# An antibody Fv against a Streptomyces helix-turn-helix protein

## The starting design and its footprint

The starting design was an antibody Fv that lay across several helices and adjoining loops of a helix-turn-helix domain-containing protein from Streptomyces. All structures and binding effects described here came from prediction, not measurement.

Target: MSTRTYRLEDPGLLRRLMQRTGDGRAVSIRGLAEATGVHHSTIGHLLTGQQETASEDLAQAIADRVGVDLAILWIQDGRTARSLRRLVMTA

Starting design: VH: EVQLVESGGGLVQPGRSLRLSCTTSGFKFKYVSMSWFRQAPGKGLEWVGFIKDKLDNYTAEYAAFVKGRFTISRDDSRSIAYLQMTSLKPEDTAVYYCSRILELESEYEYWGQGTLVTVSS VL: DILMTQTPLSLSVTPGQPASISCKSSQSLLDSDGYNLLYWYLQKPGQSPQLLIYEASNRYSGVPERFSGSGSGTDFTLKIRRVEAEDVGVYYCMQSLQTPPTFGQGTKVEIK

Predicted complex (target, then binder):
């Protein structure tokens, strides 16, 4: 019914988690792409911030492969706009 | 819409200095490494060097021909990479390109339009 | 440094006919995970390089199906099944297995 999307707040955190997953082993961009069923360019674009959001299925698969809960890496799309506005106003 | 725009090229005399800029948008610059390439007129492509991101302590590597004459730097707050060239020689005449890369083992998927550097008396 | 050798250096093709470009590396381009870190670029006249093929055989997004890459280890081939006028330019292979990344000399493709 609803297609929910999730926003990757910190691509740097994802990159660090890929270097040391929950089981202590690294996963490459290609390894993560294979594990999540996408082209490696999709993973790369998330890591560069060129792509800021992912489907729920992809966001969950990434979180599972690196060994963290979804909420560690991802925020449901729409909540970031209010947080971003608040941050800009305090600068 | 990833964009990379090189600027700062021009005609310079041998021995002089020039700083090139690579202005970027459409991605989070602070999370990527940046490479410089060059292409002499009528010749092939040649890697000049790169600079890594903050997670890798901004380490830089250079092609052997650079021999300490060029320095790559970056300003993450402005999303700009720089190529500082000194002691320029006629053989440095080329179109200079920047490109982003997450890791060396990845493809260079986006390139700027290039900026021409001509080193001539 | 890994030496990349392209043949031919120049190719003149009748529109609609096939073209084939060879790239040989001085050492294997297989990484520890079994990927060939070999890439093909096209530089059209007056333009910057554009990615065609990544990891020897995968077409980059938006690249027409007439382009295909093959090969493994040290021997790689780019094929254009039916050359079109927009395919003119210089084709480069590149390796990214080792720093410095290195390119072949280029193959200039022209239409007869």
């Amino acid at each position: 019914m609803s297609t929910r999307t999730y926003r990757l707040e910190d691509p740097g955190l994802l990159r660090r988690l890929m270097q040391r997953t929950g089981d202590g082993r690294a996963v490459s961009i290609r390894g993560l792409a294979e594990a999540t069923g996408v082209h490696h360019s999709t993973i790369g674009h998330l890591l560069t911030g060129q792509q800021e959001t992912a489907s729920e299925d992809l966001a969950q698969a990434i979180a599972d492969r690196v060994g963290v809960d979804l909420a560690i890496l991802w925020i449901q799309d729409g909540r970031t706009a209010r947080s971003l506005r608040r941050l800009v106003m305090t600068a | 819409e990833v964009q990379l725009v090189e600027s700062g090229g021009g005609l310079v005399q041998p021995g002089r200095s020039l700083r090139l800029s690579c202005t970027t948008s459409g991605f989070k610059f602070k999370y990527v490494s940046m490479s410089w390439f060059r292409q002499a007129p009528g010749k092939g492509l040649e890697w000049v060097g790169f600079i890594k991101d903050k997670l890798d302590n901004y380490t830089a590597e250079y092609a052997a021909f650079v021999k300490g004459r060029f320095t790559i730097s970056r300003d993450d707050s402005r999303s700009i990479a720089y190529l500082q060239m000194t002691s320029l020689k006629p053989e440095d005449t080329a179109v200079y390109y920047c490109s982003r890369i997450l890791e060396l083992e990845s493809e260079y998927e986006y390139w700027g339009q290039g900026t021409l550097v001509t080193v001539s008396s | 440094d890994i030496l990349m050798t392209q043949t031919p250096l120049s190719l003149s093709v009748t529109p609609g006919q096939p073209a084939s470009i060879s790239c040989k590396s001085s050492q294997s381009l297989l990484d520890s995970d079994g990927y060939n870190l070999l890439y093909w670029y096209l530089q059209k006249p007056g333009q910057s390089p554009q990615l065609l093929i990544y990891e020897a055989s995968n077409r980059y997004s938006g690249v027409p199906e007439r382009f295909s890459g093959s090969g493994s280890g040290t021997d790689f081939t780019l094929k254009i099944r039916r050359v079109e006028a927009e395919d003119v330019g210089v084709y480069y292979c590149m390796q990214s297995l080792q720093t410095p990344p290195t390119f072949g000399q280029g193959t200039k493709v022209e239409i007869k």

Binder residues carry H: for the heavy chain or L: for the light chain, and target residues have no prefix. Numbering is sequential along each chain.

In CDR-H2, H:D53 and H:D56 formed salt bridges with R15, while H:L55 rested against R15 and R16. In CDR-H1, H:Y31 covered P11 and G12, H:V32 touched T48, and H:K28 made a backbone hydrogen bond with T48. CDR-H3 placed H:L102 against I29 and L47 and hydrogen-bonded to R30, H40, H45 and Q50. The light chain met R30, E34 and H40.

Each mutant was made from, and compared with, the best design so far, called the parent.

## The R15 helix and the rim of the site

Mutant 1, H:Y31→T/H:L55→R, had a far lower predicted affinity than the parent. Threonine removed the ring that had covered P11 and G12 and hydrogen-bonded to D10, while arginine put a positive charge beside R15 and R16. Lost packing and repulsion were both plausible causes, but the complex could not be modelled reliably.

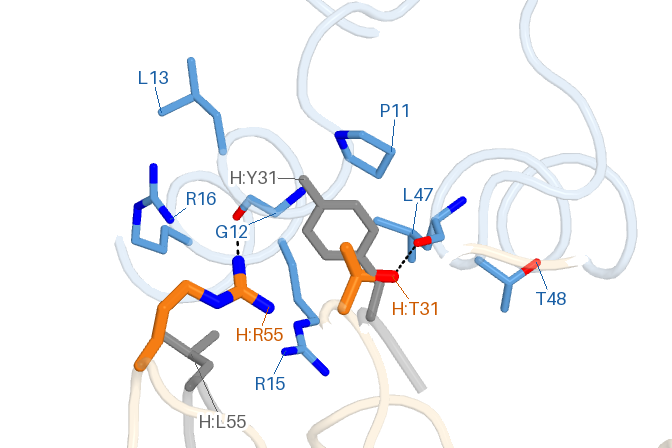
H:Y31→T/H:L55→R near P11, G12, R15 and R16, with old side chains in gray, new ones in orange and target residues in blue. Each close-up shows one of several predicted models, with close polar atoms joined by dashes; the text goes by what most predictions agree on, which may be fewer bonds.

Mutant 2, H:F27→R/H:D56→F, was expected to be a much weaker binder. H:F27 had only grazed T48 and Q50, whereas H:D56 had made a salt bridge with R15 that phenylalanine could not supply. With no dependable structure, that loss remained only a likely contributor.

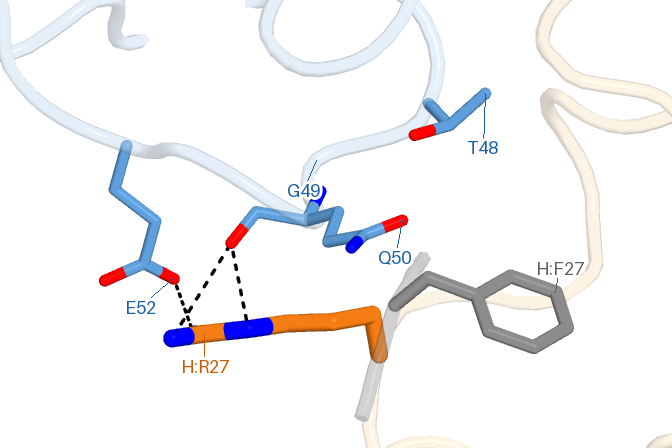
H:F27→R beside T48, G49, Q50 and E52.

## R30 and the T48–Q50 segment

Mutant 3, H:Y110→W/L:E55→D, left predicted affinity about unchanged, and the parent stayed. The shorter acid kept the salt bridge and packing with R30. Tryptophan gave up the tyrosine's hydrogen bond to Q50, while H:L102 gained contact with T48, so small effects may have cancelled.

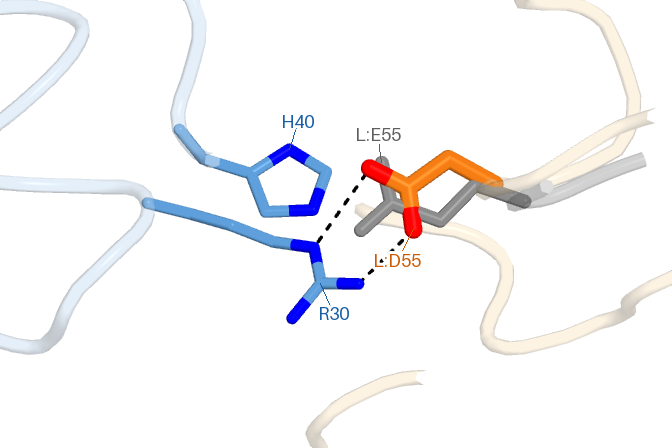
L:E55→D with R30 and H40.

In mutant 4, H:D53→H/L:Y35→E, predicted affinity decreased. Histidine replaced an acid paired with R15, and glutamate replaced a tyrosine that had leaned on R30 and hydrogen-bonded to E34. The new binding geometry was uncertain, but an acid facing E34 could have been repelled.

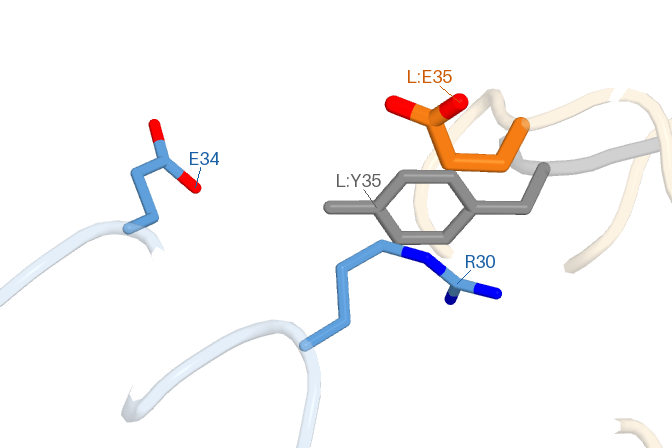
L:Y35→E with R30 and E34.

Mutant 5, H:K28→F/H:E107→T/L:Y54→I, was inferior by the score. H:E107 and L:Y54 had both contacted H40, the glutamate with a hydrogen bond, and shorter branched residues may not have reached it. The backbone bond from H:K28 to T48 did not in principle require lysine, but no trustworthy model showed its fate.

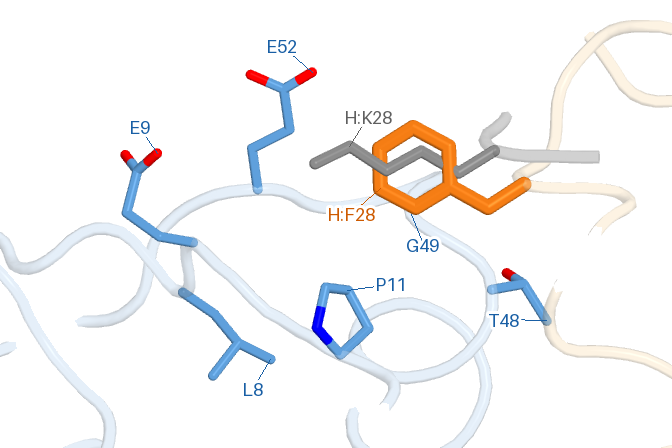
H:K28→F near P11, T48, G49 and E52.

Predicted affinity decreased sharply for mutant 6, H:K28→H/H:Y110→R. In the parent, the lysine had lain against G49 and the tyrosine had hydrogen-bonded to Q50. Altering two contacts on one target loop may have loosened the hold there, although the mutant could not be placed with confidence.

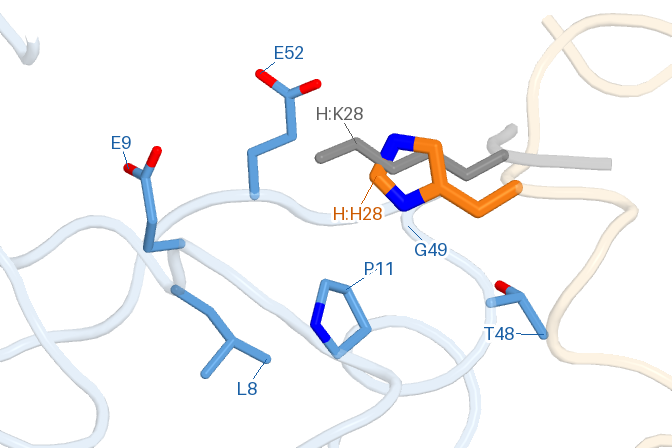
H:K28→H near P11, T48, G49 and E52.

## The I29–L47 patch and the light-chain loops

Mutant 7, H:L102→I/L:N58→W, had a far higher predicted affinity and became the parent. Isoleucine kept the leucine's contacts with I29 and L47, while H:L104 newly packed against R15 and M18, and H:E105 against I29. Branching closer to the backbone may have settled CDR-H3 against this largely nonpolar surface. Neither residue at L:58 made steady target contact in these models, but the two changes were not tested separately.

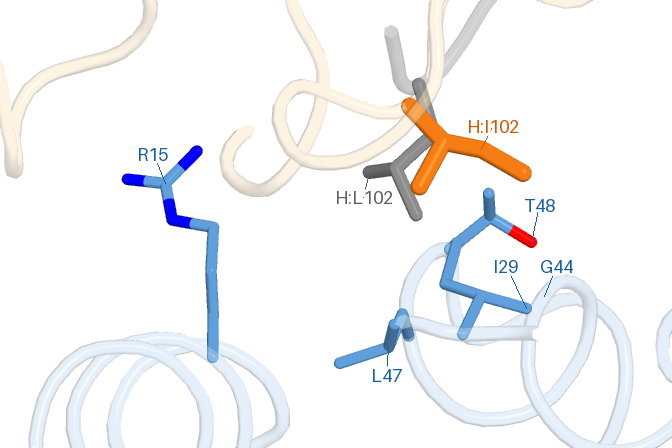
H:L102→I among R15, I29, G44, L47 and T48.

Mutant 8, L:L37→R/L:S61→I, was superior by the score, and both changes were carried forward. Neither position touched the target consistently before or after, and H:F27 lost its contact with T48. The contacts did not explain the gain.

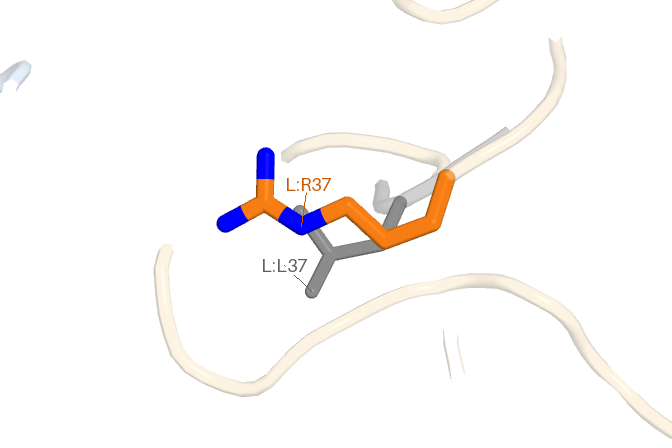
L:L37→R, with no target residue close enough to be drawn.

## The target's arginines and the T48–E52 segment

Mutant 9, H:D53→L/H:L55→R, was expected to be a far weaker binder. It removed a salt bridge to R15 and put arginine where leucine had contacted G12, R15 and R16. No reliable complex emerged, but a more positive CDR-H2 probably suited this basic helix poorly.

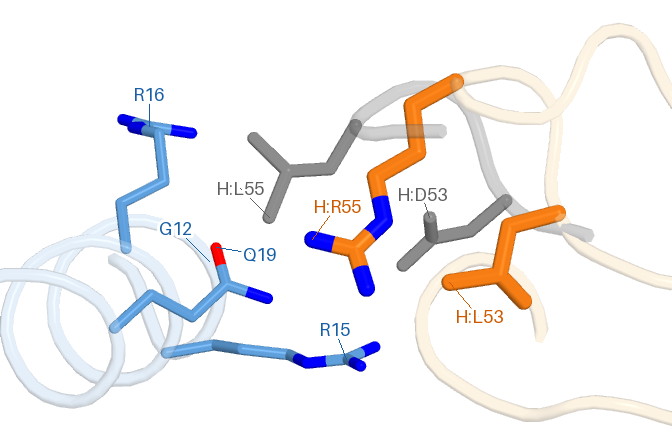
H:D53→L/H:L55→R facing G12, R15, R16 and Q19.

With H:V32→I/L:Y35→H, mutant 10 was markedly inferior by the score. The new residues still met T48 and R30, respectively, and H:I102 gained contact with T48. However, H:E109 lost its hydrogen bond to H45, and H:Y110 lost both its bond and its packing with Q50. Extra bulk at H:32 may have displaced these polar contacts.

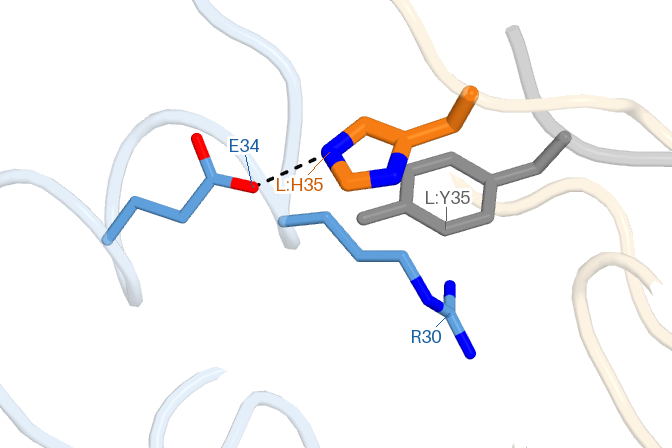
L:Y35→H beside R30 and E34.

Mutant 11, H:G26→L/H:E109→S/L:E55→R, had a much lower predicted affinity. It replaced a glycine that had brushed Q50, shortened the residue bonded to H45, and reversed the charge paired with R30. Repulsion from R30 was a reasonable suspect, though the mutant's placement was unresolved.

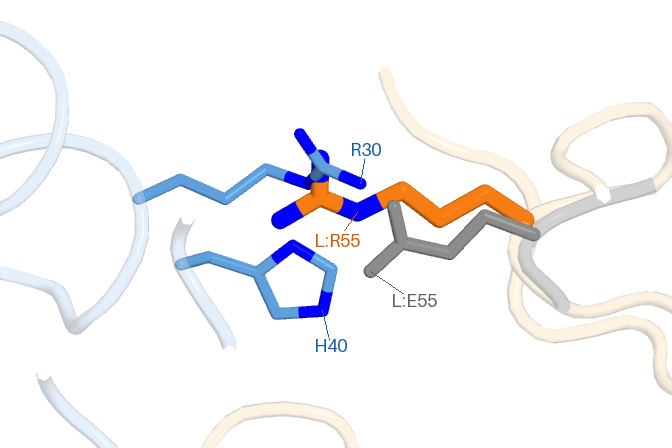
L:E55→R laid onto the parent's pose, near R30 and H40.

For mutant 12, H:F27→K/H:V32→Q/L:Y54→V, predicted affinity decreased greatly. Polar residues replaced the nonpolar ones resting on Q50 and T48. Valine also removed a tyrosine that had hydrogen-bonded to H39 and lain against H40. The model was too uncertain to show which loss mattered.

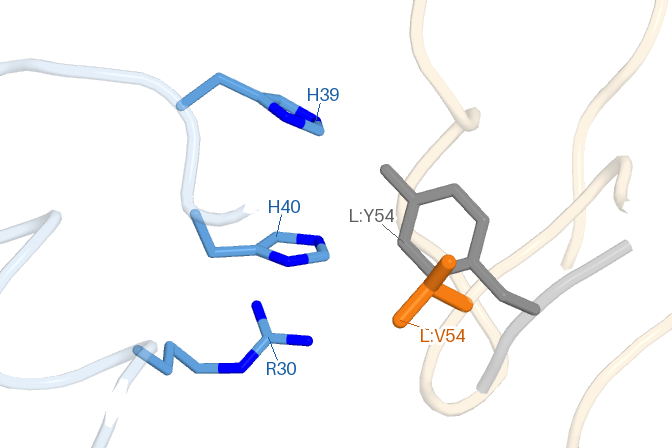
L:Y54→V with R30, H39 and H40.

Mutant 13, H:K28→S/H:L55→E, was far inferior by the score. Glutamate formed salt bridges with R15 and R16 but lost the leucine's contact with G12. Serine kept the backbone bond to T48 but lost the lysine's packing on G49 and E52 and its salt bridge to E52. The new charge pairs apparently did not repay those losses, perhaps because charged groups must shed water to pair.

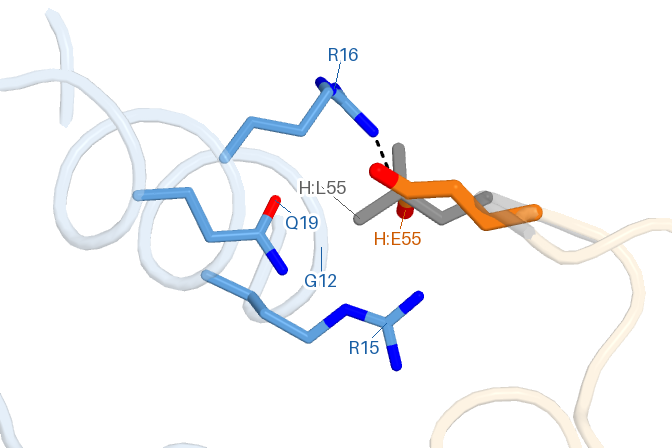
H:L55→E facing G12, R15, R16 and Q19.

Mutant 14, H:R100→K/L:Y35→F, was expected to be a much weaker binder. Arginine had packed against T48 and hydrogen-bonded to Q50, whereas lysine only skimmed T48. Phenylalanine stayed against R30, and H:I102 gained contacts with G44 and T48. Preserving the charge and the ring was not enough, possibly because the arginine's broad end or the tyrosine's hydroxyl mattered.

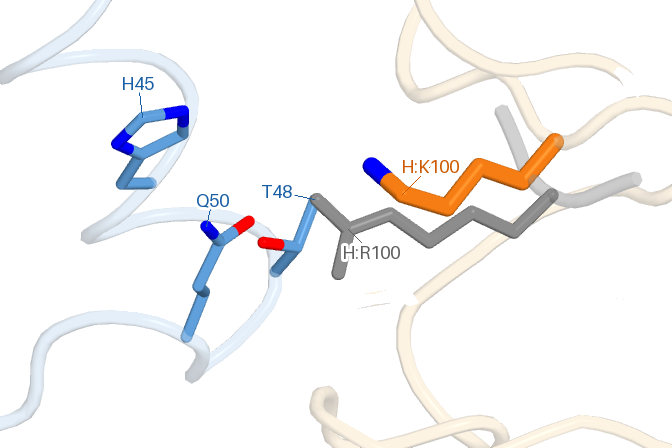
H:R100→K near H45, T48 and Q50.

Predicted affinity was lower for mutant 15, H:D53→E/H:R100→E/L:Y35→N. H:E53 kept the R15 salt bridge and L:N35 still met R30, but H:E100 had no lasting target contact. H:I102 gained G44 and T48, and H:E105 gained a backbone hydrogen bond to R30, while H:L104 lost R15, M18 and I29. This suggested an unfavorable shift of CDR-H3.

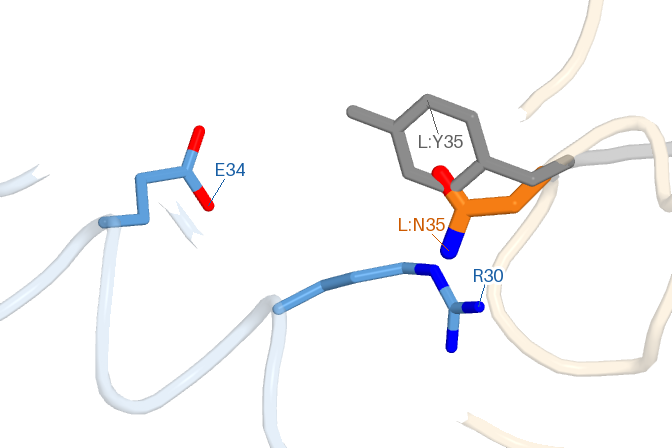
L:Y35→N beside R30 and E34.

## CDR-H3 and its neighboring loops

In mutant 16, H:E107→Y/L:N36→S/L:P101→V, predicted affinity increased, and all three changes were kept. The glutamate had only grazed H40, while tyrosine lightly touched I29, H40 and G44. H:I102 added packing with G44 and T48, and H:E105 hydrogen-bonded to S28. The ring may have helped seat the loop, though the light-chain changes, neither in steady target contact, could have acted indirectly.

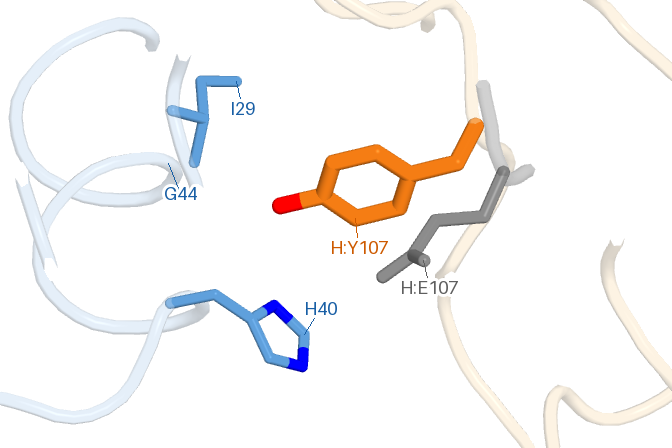
H:E107→Y near I29, H40 and G44.

Mutant 17, H:Y31→R/H:E103→T, had a far lower predicted affinity. Arginine exchanged the ring's packing on P11 and G12 for a salt bridge with D10, and threonine scarcely reached R15, which the glutamate had lain against. H:K28 also lost E52, and H:L104 lost I29. As in mutant 13, added charge pairing seemed a poor substitute for the existing fit.

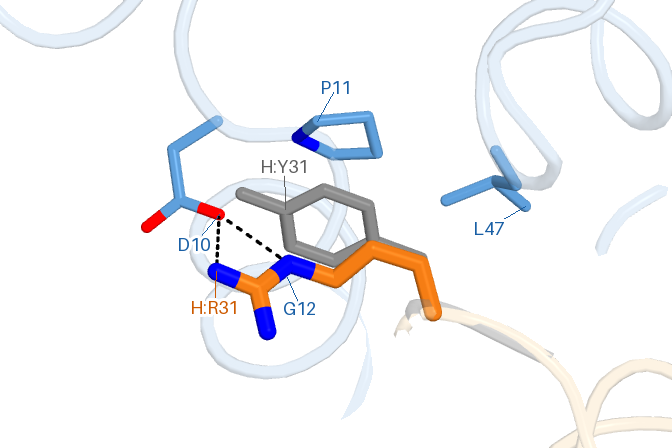
H:Y31→R with D10, P11, G12 and L47.

Mutant 18, H:R100→Y/H:I101→H, was expected to be a stronger binder and became the parent. Tyrosine kept the packing on T48 without the arginine's hydrogen bonds to T48 and Q50. Position H:101 had no steady target contact either way, and H:E105 lost its bonds to S28 and the I29 backbone. These contacts did not account for the gain. Since lysine and glutamate at H:100 had both lost most or all contact with T48, a broad, flat side chain may have mattered more than charge.

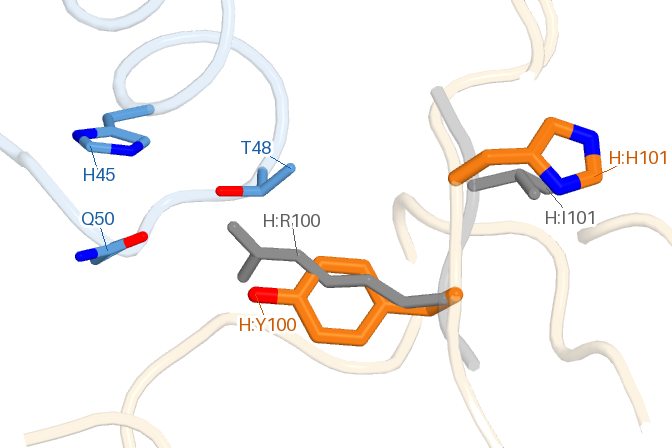
H:R100→Y/H:I101→H near H45, T48 and Q50.

## The complete interface

Mutant 18 was the best design overall, with a predicted affinity far higher than that of the start. It carried H:R100→Y/H:I101→H/H:L102→I/H:E107→Y and L:N36→S/L:L37→R/L:N58→W/L:S61→I/L:P101→V.

Final design: VH: EVQLVESGGGLVQPGRSLRLSCTTSGFKFKYVSMSWFRQAPGKGLEWVGFIKDKLDNYTAEYAAFVKGRFTISRDDSRSIAYLQMTSLKPEDTAVYYCSYHIELESYYEYWGQGTLVTVSS VL: DILMTQTPLSLSVTPGQPASISCKSSQSLLDSDGYSRLYWYLQKPGQSPQLLIYEASWRYIGVPERFSGSGSGTDFTLKIRRVEAEDVGVYYCMQSLQTPVTFGQGTKVEIK

Its interface was modelled with confidence and included two residues that had lacked steady contact when introduced. L:W58 lay against R30, E34, H39 and H40 and hydrogen-bonded to H39, while L:I61 touched H39 and S41.

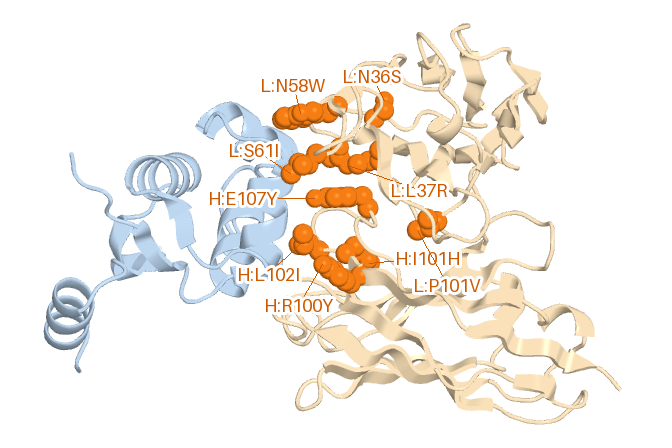
The final complex, with the target in pale blue, the binder in pale orange and side chains that differ from the start as orange spheres.

## What this target wants from a binder

Every mutant combined changes, so preferences at single positions remained inferences.

On the R15 helix, the predictions favored acids at H:53 and H:56, supported by nonpolar packing: tyrosine at H:31 over P11 and G12, leucine at H:55 against R15 and R16, and leucine at H:104 reaching M18 and I29.

Around T48, they favored valine at H:32, isoleucine at H:102 and a broad side chain such as tyrosine at H:100, with another tyrosine at H:107. Polar partners bordered this patch, with H:K28 meeting E52, H:E109 meeting H45 and H:Y110 meeting Q50, although tryptophan was tolerated at H:110.

From R30 to H40, they favored an acid of either length at L:55, surrounded by tyrosines at L:35 and L:54 and tryptophan at L:58.

The predictions disfavored positive charge facing R15, R16 or R30, small or charged replacements for the contacting rings, and new salt bridges made at the expense of close packing.